The target was the large polyvalent protein-associated domain-containing protein from Prevotellaceae.

Target sequence (possibly a single domain): MKQNNNHRTEEDYYIESKRLRAEVMQIADTLKNCPMRFTVTNGIRMDVEVTKSDLKTIASKNTQDNRFNAFKNKLAQDIKGFIEKAKYEGWREVIPGKHPETAFFAYFSRELGEKAYLCIRKISNTGLFKPYAIIDQKTFDAEIQNLRK

Starting minibinder sequence: GKAKGKDAKKLKERERELRAELTAIIDEFVDRMAKASDDKEEDKIYDDFDKKHAATMAELKAVLAAQ

A model of the two together, with the target as the first chain:
């Protein structure tokens, strides 16, 4: 049947990305009254909280590359495992007024055949960090350059 | 109203100073958290950061609004 389809098309990845996004949303629903809480040390010691809203945000942030969007949604299904194994890359400031709860963004990376970047928010006036986005190399390069001026 | 001439130059200079201060505050936080050894030390690092960051960010927001 699909024996010759060793290389998926952009449309195949779009469909896969939507299916995986729905699975992330199901996991997010399980966090409604029971957020994840854990501690990691991977360049910064962080007390991490992951809520339903945090996973929904990650699932909703897409790139123009549907293959990466599918990959990102697969990673988000084990967000704790991703965060625990990621390497600290640095930080950027917030645009004043745009993220009122966020003191700064910290970035981490992980290589899984392809490099993915995790953007985590340090929450103002708490000891908490909360994941915000999983992004590709192109987006990471643009965000670091645009915000370090 | 918007600042003009000499006042606008002062506001841009102040903006640069405040952004440099935010950089220093965040860099110090990251460094101290990497070196912290117990929960009490970490709590203090968070408290120190939150106070400095909130004060500096508030002034930066005011300076930007005046431009």
């Amino acid at each position: 049947m699909k024996q010759n389809n060793n290389h998926r098309t952009e449309e195949d990845y779009y469909i896969e990305s939507k299916r995986l996004r729905a699975e992330v949303m199901q996991i997010a629903d399980t966090l409604k009254n029971c957020p994840m809480r854990f501690t990691v040390t991977n360049g910064i010691r962080m007390d991490v909280e992951v809520t339903k809203s945090d996973l929904k945000t990650i699932a909703s942030k897409n790139t123009q590359d549907n293959r990466f969007n599918a990959f990102k949604n697969k990673l988000a299904q084990d967000i704790k495992g991703f965060i625990e194994k990621a390497k600290y890359e640095g930080w950027r400031e917030v645009i004043p007024g745009k993220h009122p709860e966020t003191a700064f963004f910290a970035y981490f990376s992980r290589e899984l055949g392809e490099k993915a970047y995790l953007c985590i928010r340090k929450i103002s006036n708490t000891g908490l960090f909360k994941p915000y986005a999983i992004i590709d190399q192109k987006t990471f390069d643009a965000e670091i350059q645009n915000l370090r001026k | 109203g918007k600042a003009k001439g000499k006042d606008a130059k002062k506001l841009k200079e102040r903006e640069r100073e405040l952004r440099a201060e935010l950089t220093a505050i965040i860099d110090e936080f990251v460094d101290r958290m990497a070196k912290a050894s117990d929960d009490k030390e970490e709590d203090k690092i968070y408290d120190d950061f939150d106070k400095k960051h909130a004060a500096t960010m508030a002034e930066l927001k005011a300076v930007l609004a005046a431009q």

All structures and outcomes below were predicted by a model, and none was checked by experiment.

## Variant 1: T23S

The replacement removed a methyl group from Thr23 in binder helix 1. The starting design, the first incumbent, could not be placed reliably on the target, so its contacts were unknown. Predicted affinity decreased, and the variant's placement was also uncertain.

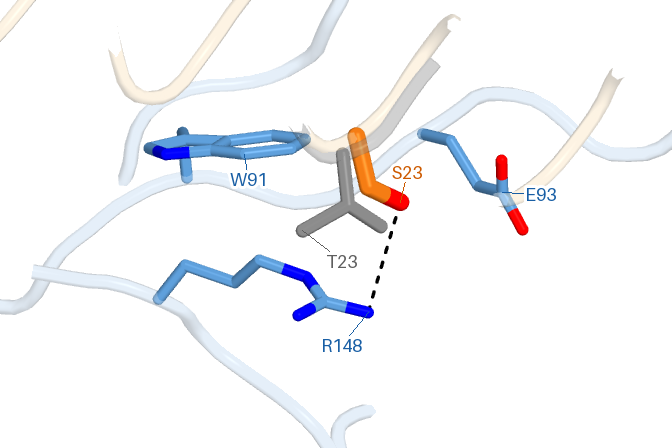
T23S near target Trp91, Glu93 and Arg148, with the old side chain gray, the new one orange and target residues blue. The close-ups each come from a single predicted structure, whose polar contacts are dashed; the text follows the consensus of the predictions, so the two can differ.

## Variant 2: I26R/V30M

In helix 1, hydrophobic Ile26 became a charged arginine and Val30 a longer methionine. The pair was inferior to the incumbent by the score. No dependable complex emerged, and the two effects could not be separated.

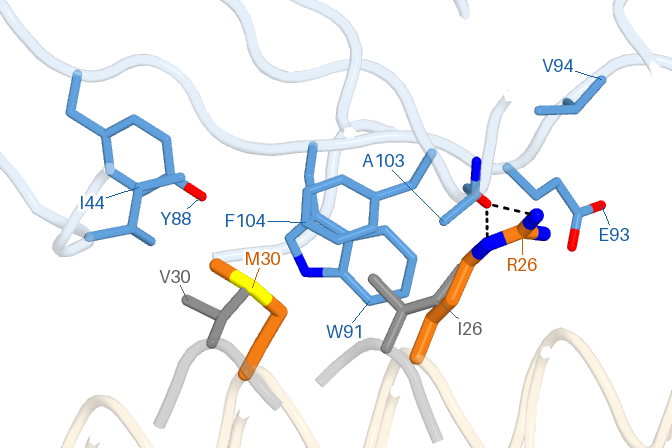
I26R/V30M with target Ile44, Tyr88, Trp91 and Phe104.

## Variant 3: I26R

This time only Ile26 was replaced. The change was expected to reduce affinity. Arginine was therefore unfavorable even without Met30, although the binding mode remained unresolved.

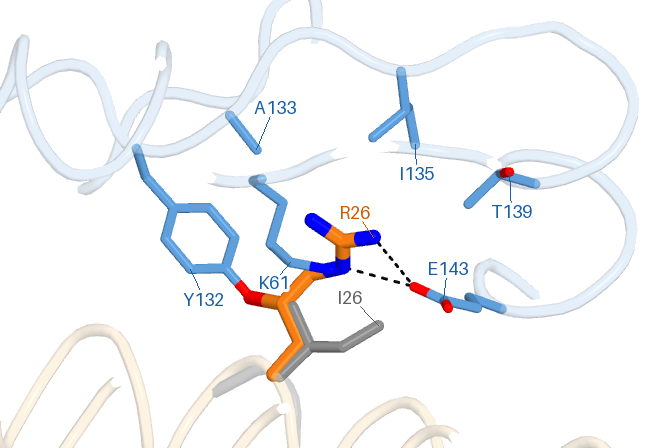
I26R with target Lys61, Tyr132, Ile135 and Glu143, the old binder superimposed on the new pose.

## Variant 4: D27E

Asp27 in helix 1 gained a methylene group and kept its negative charge. Predicted affinity fell, with no trustworthy structure to explain why.

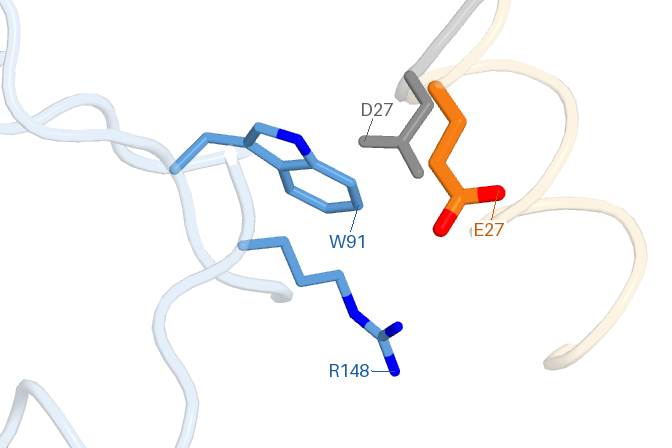
D27E beside target Trp91 and Arg148.

## Variant 5: F29N

A small polar amide replaced the aromatic ring of Phe29 in helix 1. By the score, the variant was inferior. Lost hydrophobic packing was a possible cause, but no contacts could be assigned.

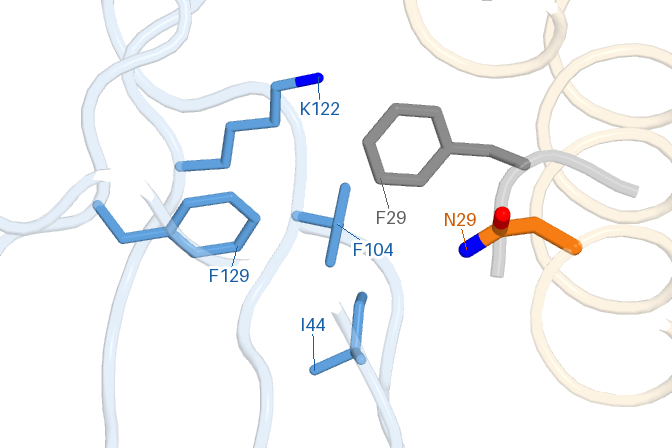
F29N with target Ile44, Phe104, Lys122 and Phe129.

## Variant 6: D50H/L60F

In helix 2, acidic Asp50 became histidine and Leu60 a bulkier phenylalanine. Together they were expected to reduce affinity. The complex was too uncertain to implicate either one.

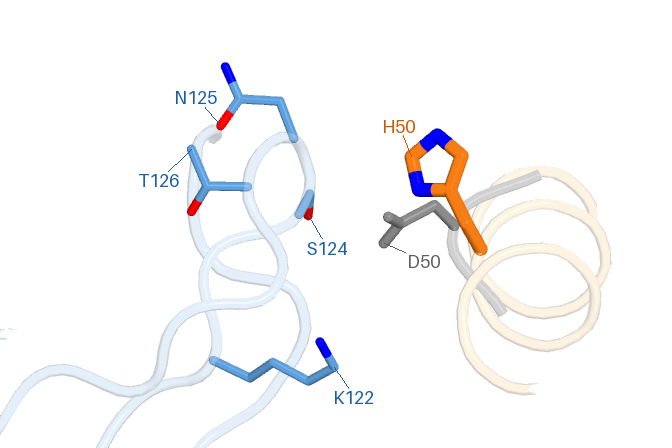
D50H near target Lys122, Asn125 and Thr126.

## Variant 7: M33Q

Met33 in helix 1 became glutamine, similar in length but polar. A decrease in predicted affinity followed, again without a reliable binding geometry.

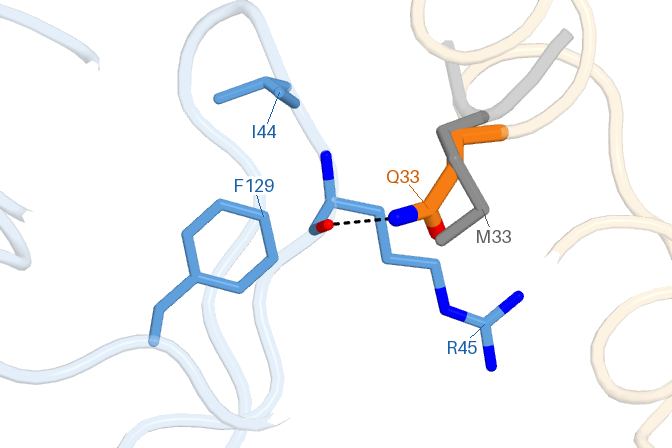
M33Q with target Ile44, Arg45 and Phe129.

## Variant 8: I26L

Leucine replaced binder Ile26, moving the side chain's branch point. Even this conservative replacement was inferior by the score. Its contacts could not be determined, and the starting design remained the incumbent.

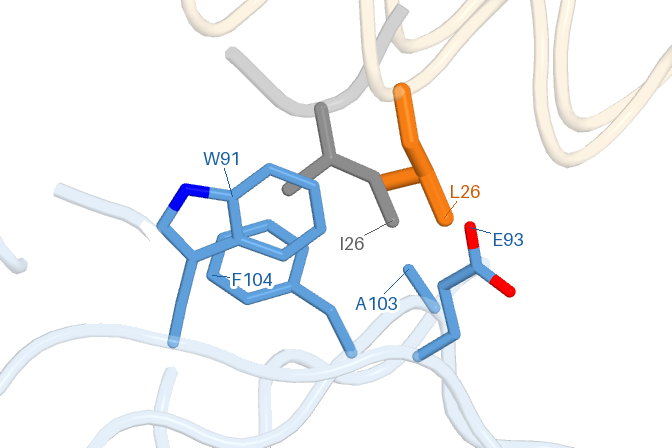
I26L near target Trp91, Ala103 and Phe104.

## Variant 9: A8G/T23S/Y46T

Three binder side chains shrank: Ala8 and Thr23 in helix 1, and Tyr46 in helix 2. Predicted affinity increased greatly, and this variant became the incumbent.

The binder now had a well-defined position. Gly8 made no consistent target contact, Ser23 grazed target Trp91 and Arg148, and Thr46 brushed target Lys122, Thr126 and Gly127. Because T23S alone had been unfavorable and Gly8 lacked a partner, removing the bulky tyrosine may have let helix 2 settle against the target. No variant isolated Y46T, however.

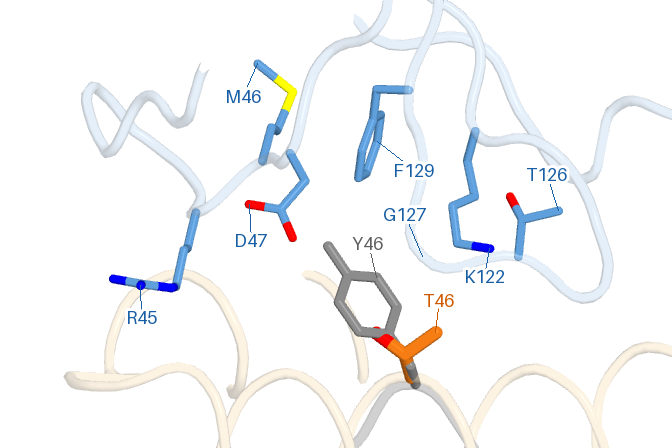
Y46T with target Arg45, Lys122, Thr126 and Gly127.

## Variant 10: D50N

Neutral asparagine replaced Asp50 in helix 2, which had formed a salt bridge with target Lys122 and rested on target Asn125, hydrogen bonding to its backbone. The replacement was expected to enhance affinity and was carried forward.

Asn50 stayed against Asn125 and hydrogen bonded to Lys122 and the backbone of target Thr126. An amide can both donate and accept hydrogen bonds, which may have suited this loop. Elsewhere, binder Ser23 settled against target Trp91, while binder Val30, Met33 and Met57 lost packing on target Trp91, Arg45 and Pro96, respectively.

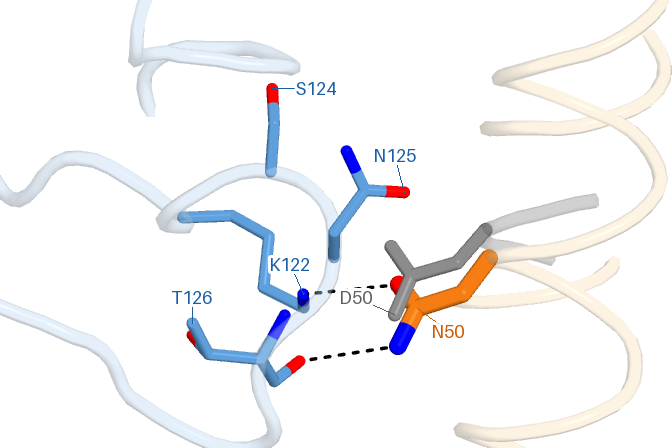
D50N beside target Lys122, Asn125 and Thr126.

## Variant 11: V30M/E42Y

Binder Val30 had touched target Ile44, Tyr88 and Phe104. Glu42 in helix 2 had formed a salt bridge with target Arg45 but lay near the like charge of target Asp47. The double replacement was superior by the score and became the incumbent.

Met30 kept valine's three partners. Tyr42 lay against target Arg45, Met46, Asp47 and Gly127, hydrogen bonding to the backbones of the last two. Target Glu93 traded a hydrogen bond with binder Ser23 for a salt bridge with binder Arg19. Relief of charge repulsion, fuller hydrophobic packing or both could have accounted for the gain.

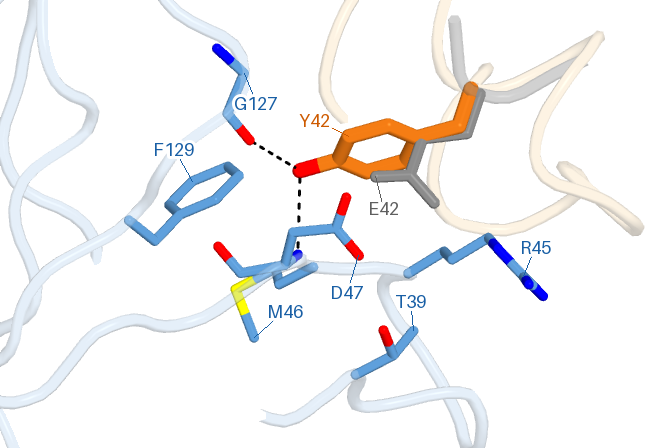
E42Y with target Arg45, Met46, Asp47 and Gly127.

## Variant 12: L22M/Y42H/F49R

Leu22 in helix 1 had no regular target partner. In helix 2, Tyr42 had covered target Arg45 to Asp47 and Gly127, and Phe49 had pressed against target Ala103, Phe104 and Lys122. Predicted affinity decreased sharply, and the binder lost its defined placement. Putting arginine on a largely hydrophobic patch beside a lysine was a plausible cause, though it was not tested alone.

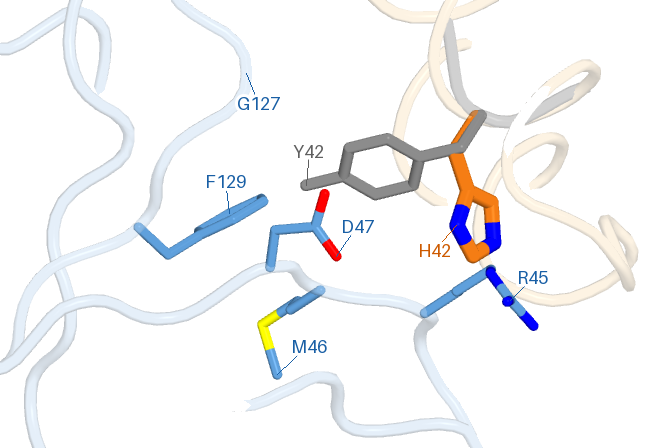
Y42H near target Arg45, Asp47 and Gly127, the variant superimposed on the earlier design's pose.

## Variant 13: Y42G

Glycine removed the binder's Tyr42 side chain, which had reached the backbones of target Asp47 and Gly127. Predicted affinity was essentially unchanged, and the incumbent was retained.

Gly42 only skimmed target Arg45. Binder Met33 and Ala34 gained packing on target Arg45 and Ile44, respectively, while binder Asp43 approached the like-charged target Asp47. Either the new packing compensated, or tyrosine contributed less than its contacts suggested.

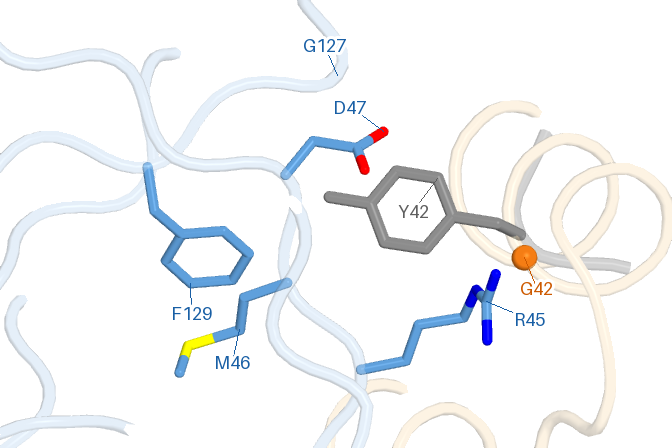
Y42G with target Arg45, Met46, Asp47 and Gly127.

## Variant 14: I26M

Flexible methionine replaced binder Ile26, which had sat against target Trp91 and Phe104. This was expected to reduce affinity.

Met26 kept both partners, but binder Ser23 and Asp27 lost their hold on Trp91, including Asp27's hydrogen bond. New contacts from binder Ser23, Met30 and Leu60 to target Arg148, Trp91 and Pro96, respectively, apparently did not compensate. Since leucine and arginine had also fared worse, isoleucine's particular shape probably mattered.

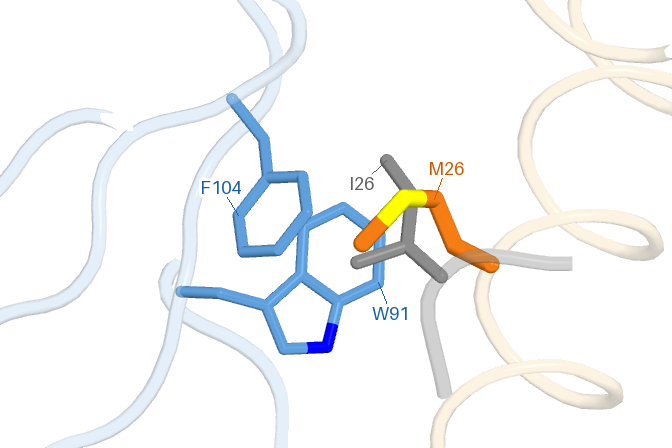
I26M beside target Trp91 and Phe104.

## Variant 15: S23D/Y42E

Acidic residues replaced binder Ser23, which had touched target Trp91, and Tyr42, which had lain along target Arg45 to Asp47. The variant was far inferior by the score.

Asp23 and Glu42 formed salt bridges with target Arg148 and Arg45, respectively, but Asp23 also sat near target Glu93. Binder Phe29 lost its packing on target Lys122, and Arg45 lost both its backbone hydrogen bond with binder Met33 and its contact with binder Ala36. Repulsion and these losses may have outweighed the salt bridges, though neither replacement could be blamed alone.

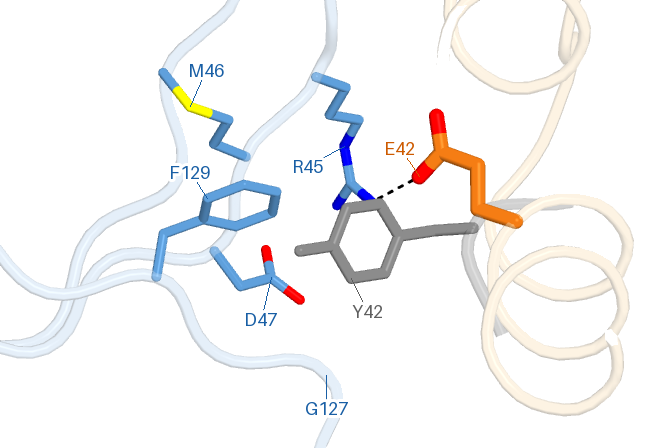
Y42E near target Arg45, Asp47 and Gly127.

## Variant 16: D38E/L64F

Asp38 in the binder's loop had only grazed target Arg45, and Leu64 in helix 2 had no persistent target contact. Replacing both decreased predicted affinity.

Glu38 found no stable target partner, while Phe64 reached target Pro96. Binder Met33 gained packing on target Ile44 and Arg45 but lost its backbone hydrogen bond, and binder Phe29 and Ala36 lost the same contacts as in variant 15. The binder may have shifted at the expense of its central contacts.

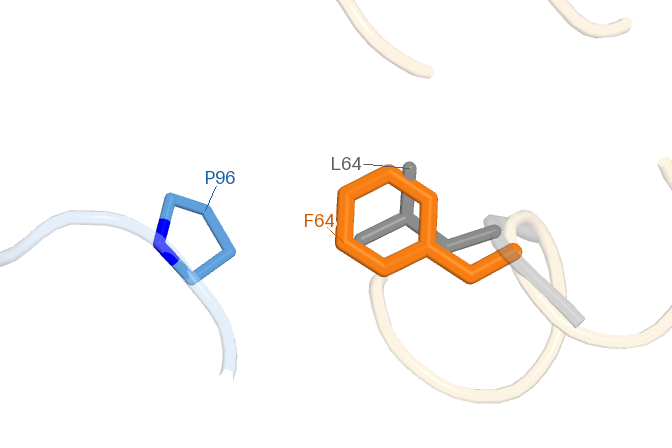
L64F with target Pro96, the old binder superimposed on the new pose.

## Variant 17: I26R/N50D

Binder Ile26 had contacted target Trp91 and Phe104, and binder Asn50 had hydrogen bonded to target Lys122 and Thr126. The replacements were expected to reduce affinity greatly. No credible complex remained to inspect, but the result agreed with the earlier single replacements, which favored isoleucine at 26 and asparagine at 50.

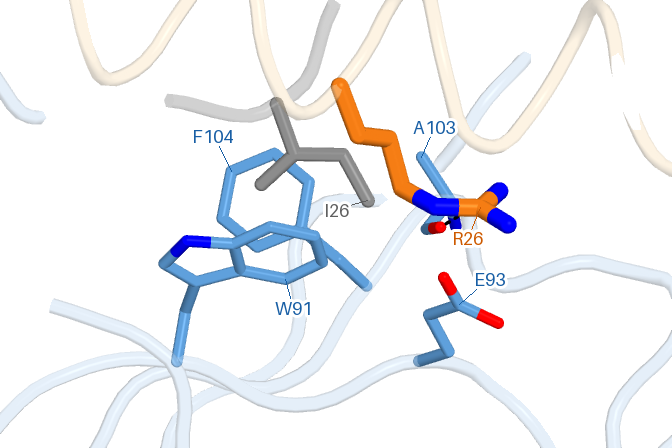
I26R near target Trp91, Glu93 and Phe104.

## Variant 18: F49E/N50T

In helix 2, Phe49 had rested on target Ala103, Phe104 and Lys122, and Asn50 had engaged target Lys122, Asn125 and Thr126. Predicted affinity dropped steeply, and the binding mode became uncertain. Exchanging an aromatic ring for a charge, losing the amide's hydrogen bonds, or both may have been responsible.

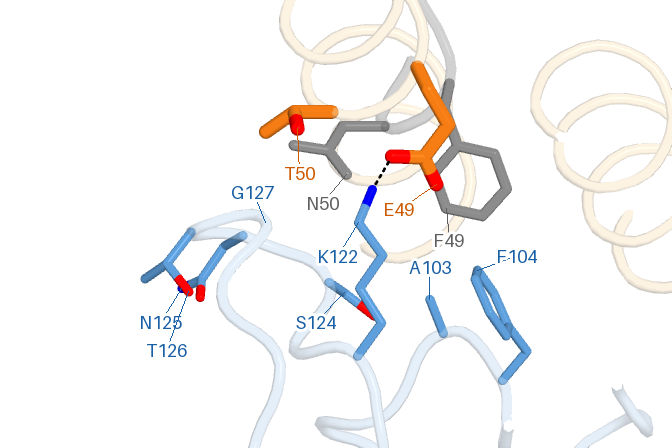
F49E/N50T with target Ala103, Phe104, Lys122, Asn125 and Thr126.

## Final design and target preferences

Variant 11 was the best design. It carried A8G/T23S/V30M/E42Y/Y46T/D50N and was far superior to the start by the score, with a confidently modelled interface.

Final sequence: GKAKGKDGKKLKERERELRAELSAIIDEFMDRMAKASDDKEYDKITDDFNKKHAATMAELKAVLAAQ

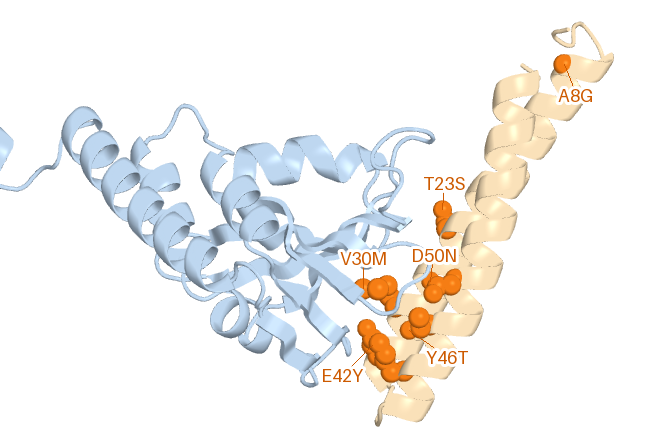
The final complex, with the target pale blue, the binder pale orange and side chains differing from the start as orange spheres.

The predictions favored a hydrophobic binder face around target Phe104, made of Ile26, Phe29, Met30 and Phe49. Isoleucine outperformed every alternative tried at 26, and both variants with a charge at 49 fared far worse, albeit alongside other replacements. Polar contacts bordered this face: binder Arg19 with target Glu93, binder Asp27 with target Trp91, and binder Asp39 and the Met33 backbone with target Arg45.

The predictions also favored a neutral amide at binder position 50 and, less certainly, a small residue at 46. Position 42 accepted tyrosine or glycine. They disfavored acids at 23 and 42 together, near the target's own Glu93 and Asp47, and changes that added peripheral contacts while giving up those to target Trp91, Lys122 or the Arg45 backbone.